# Designing a minibinder for a Laribacter DUF306 domain-containing protein

The target is a DUF306 domain-containing protein from Laribacter.

Target sequence: MFKLSSLMLAAATSLLVTACATPGGQVASPLPQGKWSGPDGLTLMILDGQLYATTPCVKFGGPVGMQDGRLVTGSLMRTELGCQTHEAAAENALVGFFESSPAILRSGQNAMTLSSGTASMSFTRAPM

Starting binder sequence: NDEEEFLRMWMELLALQYKKFEASGSDRDRRDFELQFKELLRFAASKGYSTSELERLFREFLKQ

The two are predicted to dock like this:
């Protein structure tokens, strides 16, 4: 055996990929980290590999990464804050847009557009 | 504050994921939940939150 004593495994294992980050600093994430304001009251938060979004009537989110310049999520979980029945199609379209792996088109530090090829949404960075 | 709001949203959505596992009983849903829960705890610890307190709060979310 072996001793754990030795190490505690040092949570080191939990940073198996992140420990590859260069000492040149924190991991420079290609994800657009931060809080973003979108259309129709949409607020998007991306932090530490997680995406969370809210509108006046729905919250949704889940893990997020980036591949080939696209925002990649798994299936997003959602909880409703009180969408009316007539809003359901818009809610589904919104969640489906993020699940479609939209391309990230940044414009400086404080603006970005997410584009699926058939739809796009523009965001500005919200104050913290 | 935004970080605390982020954690609450994460816990709320994770509780839905746990309930999905409870309903299905599948190993896939269990693994999905466990991975996300470990990521939540890792994130919270990296920000200085107490993980035992977070586990307690999560159990409260599950009762809703």
């Amino acid at each position: 055996m072996f001793k754990l004593s030795s190490l505690m495994l040092a949570a080191a294992t939990s940073l198996l990929v992140t420990a590859c980050a260069t000492p040149g600093g924190q991991v420079a994430s290609p994800l657009p980290q931060g809080k973003w304001s979108g259309p129709d009251g949409l607020t998007l938060m991306i932090l530490d590999g997680q995406l969370y979004a809210t509108t006046p009537c729905v919250k949704f989110g889940g893990p997020v990464g980036m591949q080939d310049g696209r925002l990649v999520t798994g299936s997003l979980m959602r909880t409703e804050l009180g969408c009316q029945t007539h809003e359901a199609a818009a809610e589904n379209a919104l969640v489906g847009f993020f699940e479609s792996s939209p391309a990230i088109l940044r414009s400086g530090q404080n603006a970005m557009t997410l584009s699926s090829g058939t739809a796009s949404m523009s965001f500005t960075r919200a104050p913290m | 504050n935004d970080e605390e709001e982020f954690l609450r949203m994460w816990m709320e959505l994770l509780a839905l994921q746990y309930k999905k596992f409870e309903a299905s009983g599948s190993d896939r849903d269990r693994r999905d939940f466990e991975l996300q829960f470990k990521e939540l705890l890792r994130f919270a610890a990296s920000k200085g939150y107490s993980t035992s307190e977070l586990e307690r709060l999560f159990r409260e979310f599950l009762k809703q």

All structures and effects on binding described here are computed estimates, and none has been tested by experiment.

## 1. D2L and M9V

Together, these helix 1 swaps are computed to be favorable, and the mutant replaces the starting design as the reference. The starting design cannot be placed reliably on the target. In the mutant, Leu2 rests against target Met45, Leu47 and Met128, and Val9 against Met45, Tyr52 and Thr54. This largely nonpolar surface, formed mostly by strands, plausibly suits leucine better than a charged aspartate, though the two swaps cannot be judged separately.

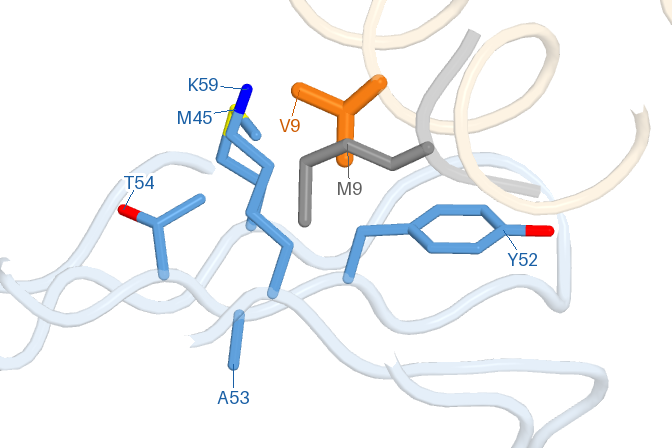
M9V beside target Met45, Tyr52, Thr54 and Lys59, with the old side chain gray, the new one orange and target residues blue. The close-ups each come from a single predicted structure, whose polar contacts are dashed; only those that persist from model to model count as bonds in the text.

## 2. F6I

This single swap in helix 1 is computed to be strongly favorable and joins the reference. Phe6 touches target Met45, Leu47, Gln50 and Tyr52, and Ile6 keeps all but Gln50. As the binder shifts, its Phe43 moves from target Leu47 and Asp48 to Gln50, and its Phe37 leaves target Met8. The gain probably reflects fit, with a compact, branched side chain seating the helix on the strands better than a broad ring does.

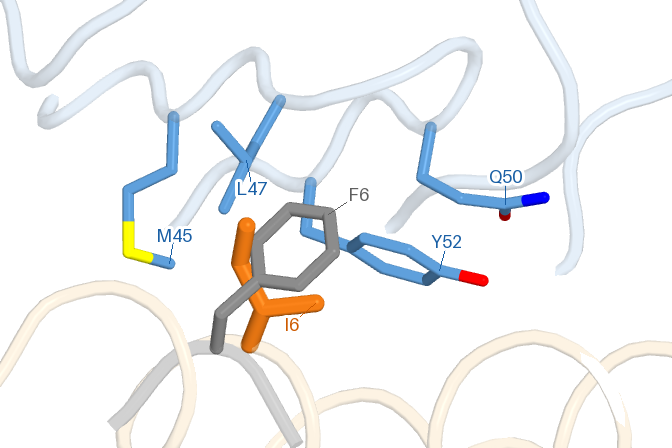
F6I with target Met45, Leu47, Gln50 and Tyr52.

## 3. E3V and Q36N

The pair is computed to be favorable, and both swaps are carried forward. Val3 in helix 1 only grazes target Leu47, as Glu3 does. In helix 2, Gln36 lies against target Met77, which the shorter Asn36 hardly reaches. The pose changes, and binder Leu13 loses target Lys59. Removing a charge near Leu47 may help, but the contacts do not account for the gain.

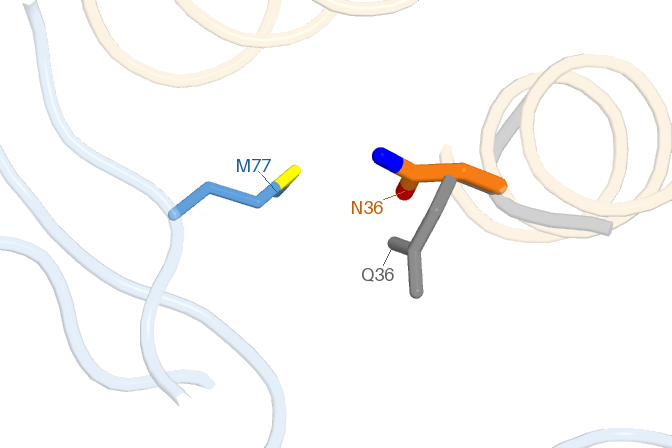
Q36N near target Met77, with the old binder laid onto the new pose.

## 4. E39N

E39N is computed to be neutral, so the reference stands. Neither glutamate nor asparagine at this helix 2 position makes lasting contact with the target, which may be why the charge matters little. A shift in pose brings binder Val9 against target Thr54, a contact seen in mutant 1 but missing from the reference.

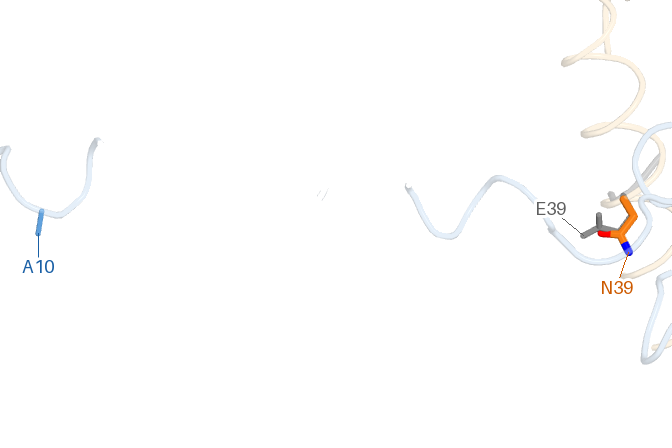
E39N with target Ala10.

## 5. K20R

The computed effect of this helix 1 swap is negligible, and it is not kept. Lys20 and Arg20 are both positive, and neither engages the target consistently, so little changes chemically. Binder Val9 again meets target Thr54 as the pose moves, with no evident benefit.

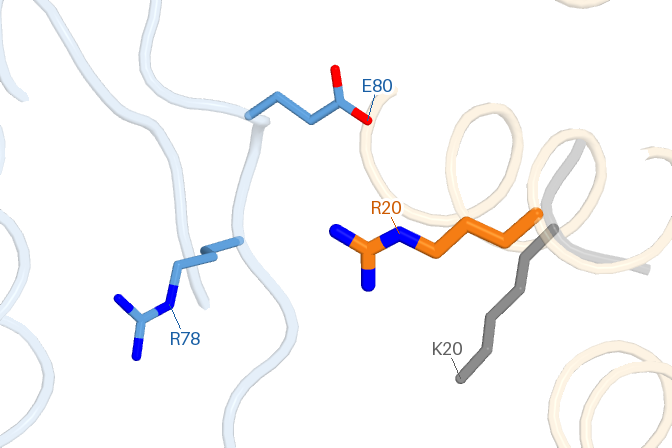
K20R with target Arg78 and Glu80.

## 6. W10A and E12D

These helix 1 swaps are computed to be neutral together, leaving the reference as it is. Trp10 touches target Gln50 and Tyr52 and hydrogen-bonds to the latter, whereas Ala10 retains only the packing on Tyr52. Asp12 preserves Glu12's salt bridge to target Lys59 but loses its packing against Lys59 and Thr79.

In the adjusted pose, binder Val9, Leu13 and Leu14 reach target Thr54, Lys59 and Met77, respectively. That added contact along the helix may offset what the smaller side chains give up.

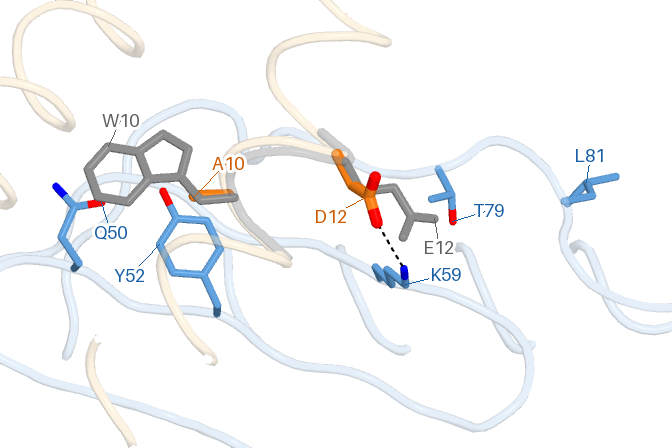
W10A and E12D with target Gln50, Tyr52, Lys59, Thr79 and Leu81.

## 7. K38Y and E39V

This double swap in helix 2 is computed to be unfavorable and is dropped. Lys38 lies against Met8 in the target's N-terminal helix, while Tyr38 finds no steady partner. Val39 merely brushes target Gln50, where Glu39 has no lasting contact. The lost lysine contact could explain the decline, as could the modest helix-forming tendency of valine.

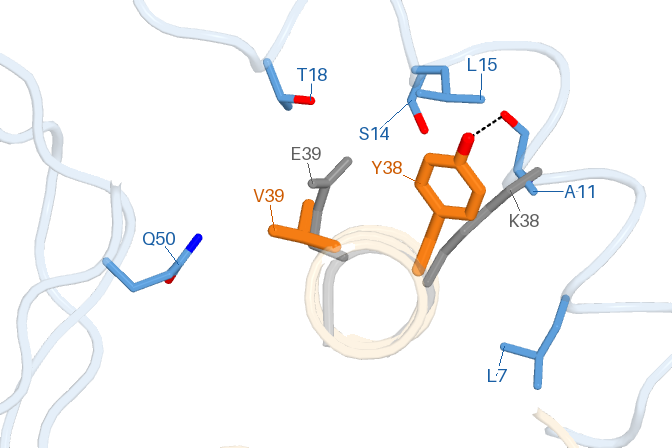
K38Y and E39V with target Leu7, Ala11, Ser14, Leu15, Thr18 and Gln50, the old binder laid onto the new pose.

## 8. W10A and E39N

The combination is computed to be neutral and is not adopted. Ala10 again stays on target Tyr52 while giving up the hydrogen bond and the Gln50 contact. Asn39, unlike Glu39, now reaches target Pro63. The pose shifts, and binder Val9, Leu13 and Leu14 gain the same partners as in mutant 6. The repeat suggests that removing the bulky tryptophan lets helix 1 settle differently at little net cost.

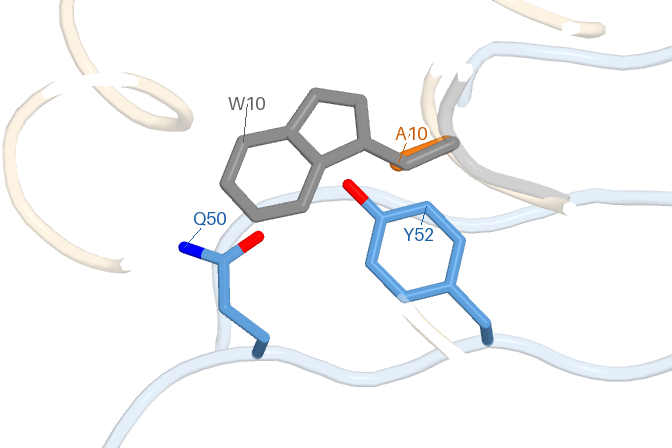
W10A with target Gln50 and Tyr52.

## 9. V3T

No appreciable effect is computed for V3T, and the reference keeps valine. Threonine has a similar shape, with a hydroxyl in place of a methyl, and both only skim target Leu47. This edge position seems to tolerate some polarity. Binder Val9 picks up target Thr54 as the pose shifts.

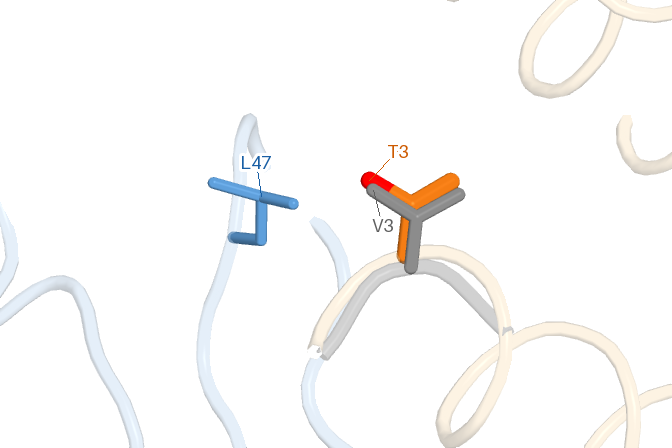
V3T beside target Leu47.

## 10. Y18F and E39D

This mutant is computed to be on a par with the reference, which stays. Y18F removes a hydroxyl in helix 1, and E39D shortens an acidic side chain in helix 2. Although the pose moves, neither position holds a target contact before or after, consistent with such conservative swaps having little effect.

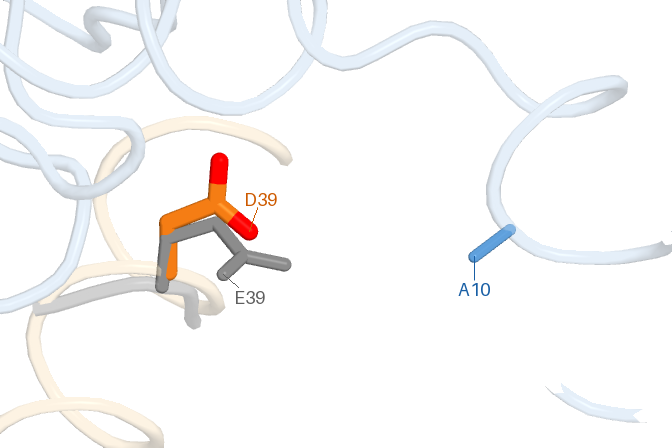
E39D with target Ala10.

## 11. F37Y and E55Q

Taken together, the swaps are computed to be neutral, and neither is retained. F37Y adds a hydroxyl in helix 2, and E55Q removes a charge in helix 3. Both roughly preserve shape, and none of the old or new side chains engages the target steadily. The altered pose again brings binder Val9 to target Thr54.

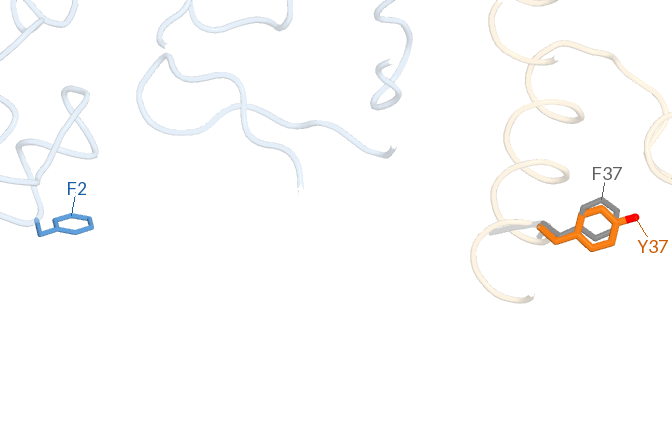
F37Y with target Phe2.

## 12. F33I and K47R

An unfavorable effect is computed for these helix 2 swaps, so the reference holds. Binder Arg47 keeps the salt bridge that Lys47 makes with target Asp48 and also leans on target Leu47. The pose shifts, and binder Phe43 gains Asp48. These additions do not explain the decline. Neither Phe33 nor Ile33 has a steady target partner, but losing the ring might disturb the binder's own packing.

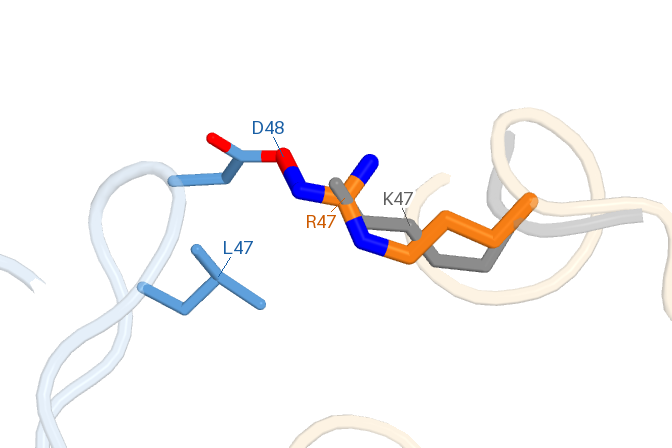
Binder K47R with target Leu47 and Asp48.

## 13. L35M and F37L

The pair is computed to be unfavorable and is set aside. Neither helix 2 position makes consistent target contact in either form. With a change in pose, binder Val9 gains target Thr54 and Leu13 gains Lys59, so the contacts offer no clear cause. As in mutant 12, a helix 2 phenylalanine becomes aliphatic, which hints at a structural role for these rings, though neither swap is tested alone.

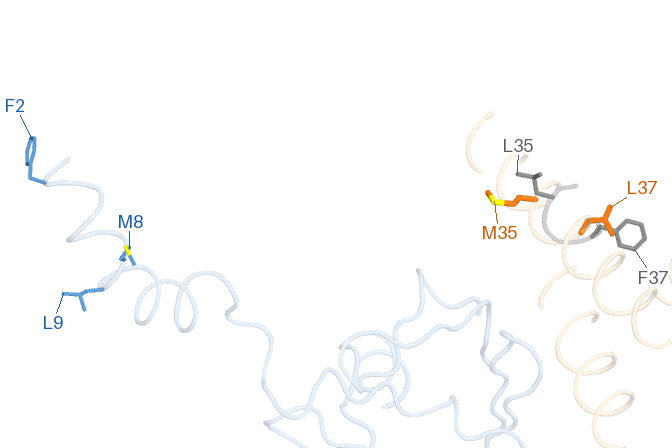
L35M and F37L with target Phe2, Met8 and Leu9.

## 14. E5H and L13F

These helix 1 swaps are computed to be strongly unfavorable, and both are discarded. In the reference, Glu5 forms a salt bridge with target Lys35 and rests on Met45, while Leu13 nestles among target Tyr52, Phe60, Met77 and Arg78. The mutant has no reliable placement on the target. Histidine removes the negative charge that pairs with Lys35, and phenylalanine may crowd the leucine's site. Either or both could be responsible.

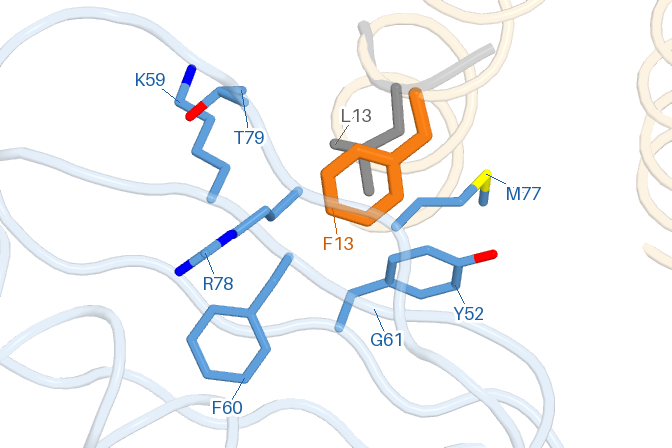
L13F with target Tyr52, Lys59, Phe60, Gly61, Met77, Arg78 and Thr79, the mutant laid onto the earlier design's pose.

## 15. L13M and K47N

This combination is computed to be unfavorable, and the reference is unchanged. Met13 keeps target Tyr52, Phe60 and Met77 but trades Arg78 for Lys59. Binder Asn47 makes a hydrogen bond to target Asp48 in place of the salt bridge, and binder Phe43 also reaches Asp48 as the pose moves. The cost may come from the lost charge pairing, or from flexible methionine fitting less snugly than leucine.

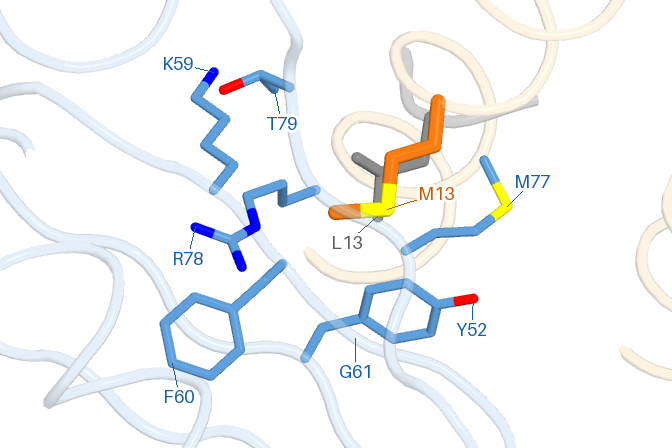
L13M with target Tyr52, Lys59, Phe60, Gly61, Met77, Arg78 and Thr79.

## 16. L2W and Y18I

The computed effect of this helix 1 pair is strongly unfavorable, and it is not carried forward. Leu2 sits among target Gly34, Met45, Leu47 and Met128, while Tyr18 has no steady partner. With Trp2 and Ile18, the binder no longer adopts a dependable pose. Tryptophan may be too large for the site, although losing the ring at position 18 could also unsettle the binder.

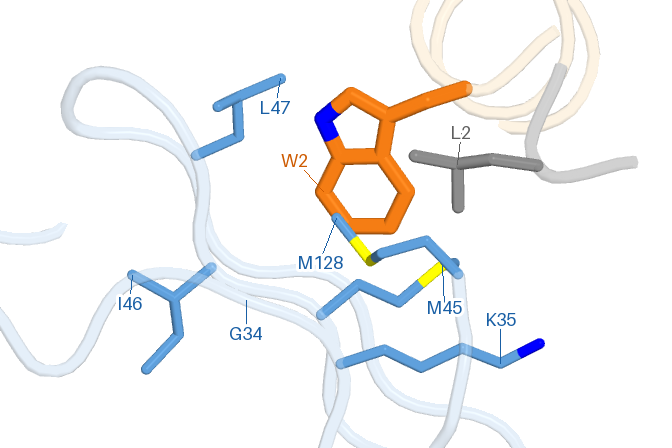
L2W with target Gly34, Lys35, Met45, Ile46, Leu47 and Met128.

## 17. L2M and E34Y

Here the result is computed to be neutral, so the reference remains. In a shifted pose, Met2 keeps all of Leu2's partners and also reaches target Lys35. Position 34 in helix 2 has no lasting target contact as glutamate or tyrosine. Alongside mutant 16, this suggests that position 2 accepts a nonpolar chain of about leucine's size.

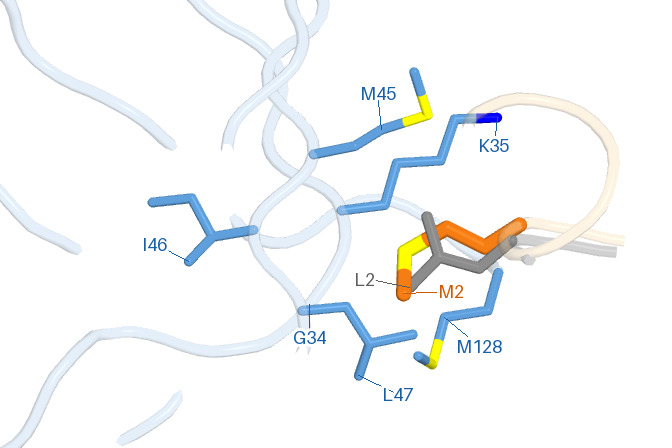
L2M with target Gly34, Lys35, Met45, Ile46, Leu47 and Met128.

## 18. W10A and L35Y

This mutant is computed to be favorable and becomes the reference. Ala10 keeps target Tyr52 but loses the tryptophan's hydrogen bond and Gln50 contact. In helix 2, Tyr35 lies against target Pro63, whereas Leu35 has no steady partner. As the pose shifts, binder Leu13 gains target Lys59, Leu14 gains Met77, and the backbone of binder Glu39 hydrogen-bonds to Gln50.

Aromatic rings pack well against proline, and the other W10A mutants are computed to be neutral, which points toward Tyr35. L35Y is never tested alone, however, and may depend on the room Ala10 leaves.

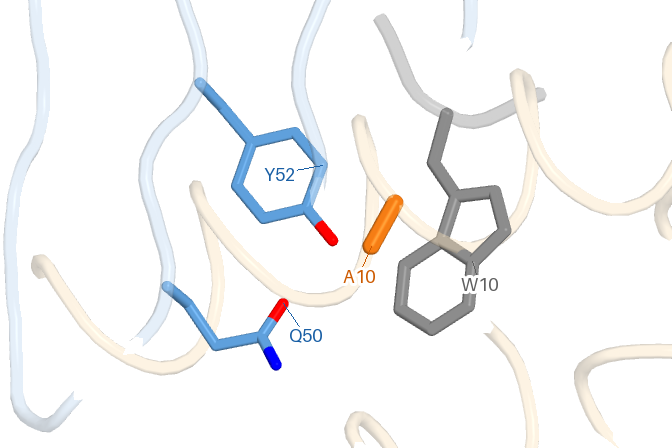
W10A with target Gln50 and Tyr52.

## The best design and what the target favors

Mutant 18 is the best design overall, carrying D2L, E3V, F6I, M9V, W10A, L35Y and Q36N. It is computed to be far more favorable than the start, and its interface is predicted with confidence.

Final binder sequence: NLVEEILRVAMELLALQYKKFEASGSDRDRRDFEYNFKELLRFAASKGYSTSELERLFREFLKQ

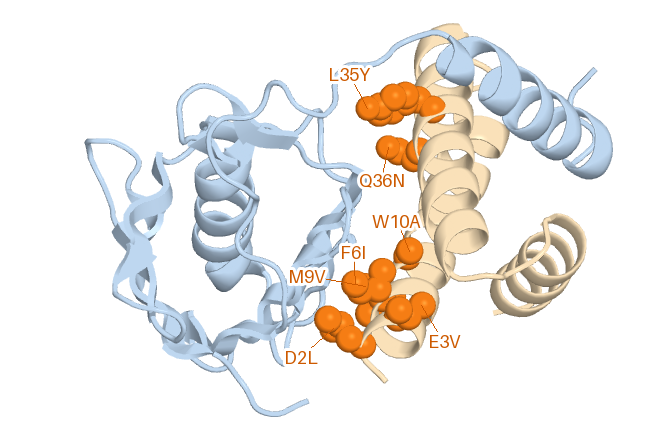
The whole final complex, with the target pale blue, the binder pale orange and side chains that differ from the start as orange spheres.

The predictions favor a helix that lays compact nonpolar side chains across target Met45, Leu47 and Tyr52 and on toward Phe60 and Met77. On the binder, that means leucine or methionine at position 2, isoleucine at 6, valine at 9 and leucine at 13, with alanine sufficient at 10. Isoleucine over phenylalanine at 6 is the best-supported choice, because that swap is made alone.

Complementary charges flank this strip, with binder Glu5 pairing with target Lys35, Glu12 with Lys59, and Lys47 with Asp48. Helix 2 also contributes Tyr35 against target Pro63 and Phe43 against Leu47, Asp48 and Gln50.

In the final model, the target's nonpolar N-terminal helix also meets binder residues including Tyr18, Phe21, Phe37, Phe58 and Leu62. These contacts are a less certain guide, since Tyr18 and Phe37 lack steady partners in the preceding reference.

The predictions argue against large aromatics at binder positions 2, 6 and 13, and they suggest caution in removing the charges at 5 and 47 or the rings at 18, 33 and 37. Apart from position 6, those warnings rest on paired swaps. Overall, the models favor a close fit along the target's strands over added bulk.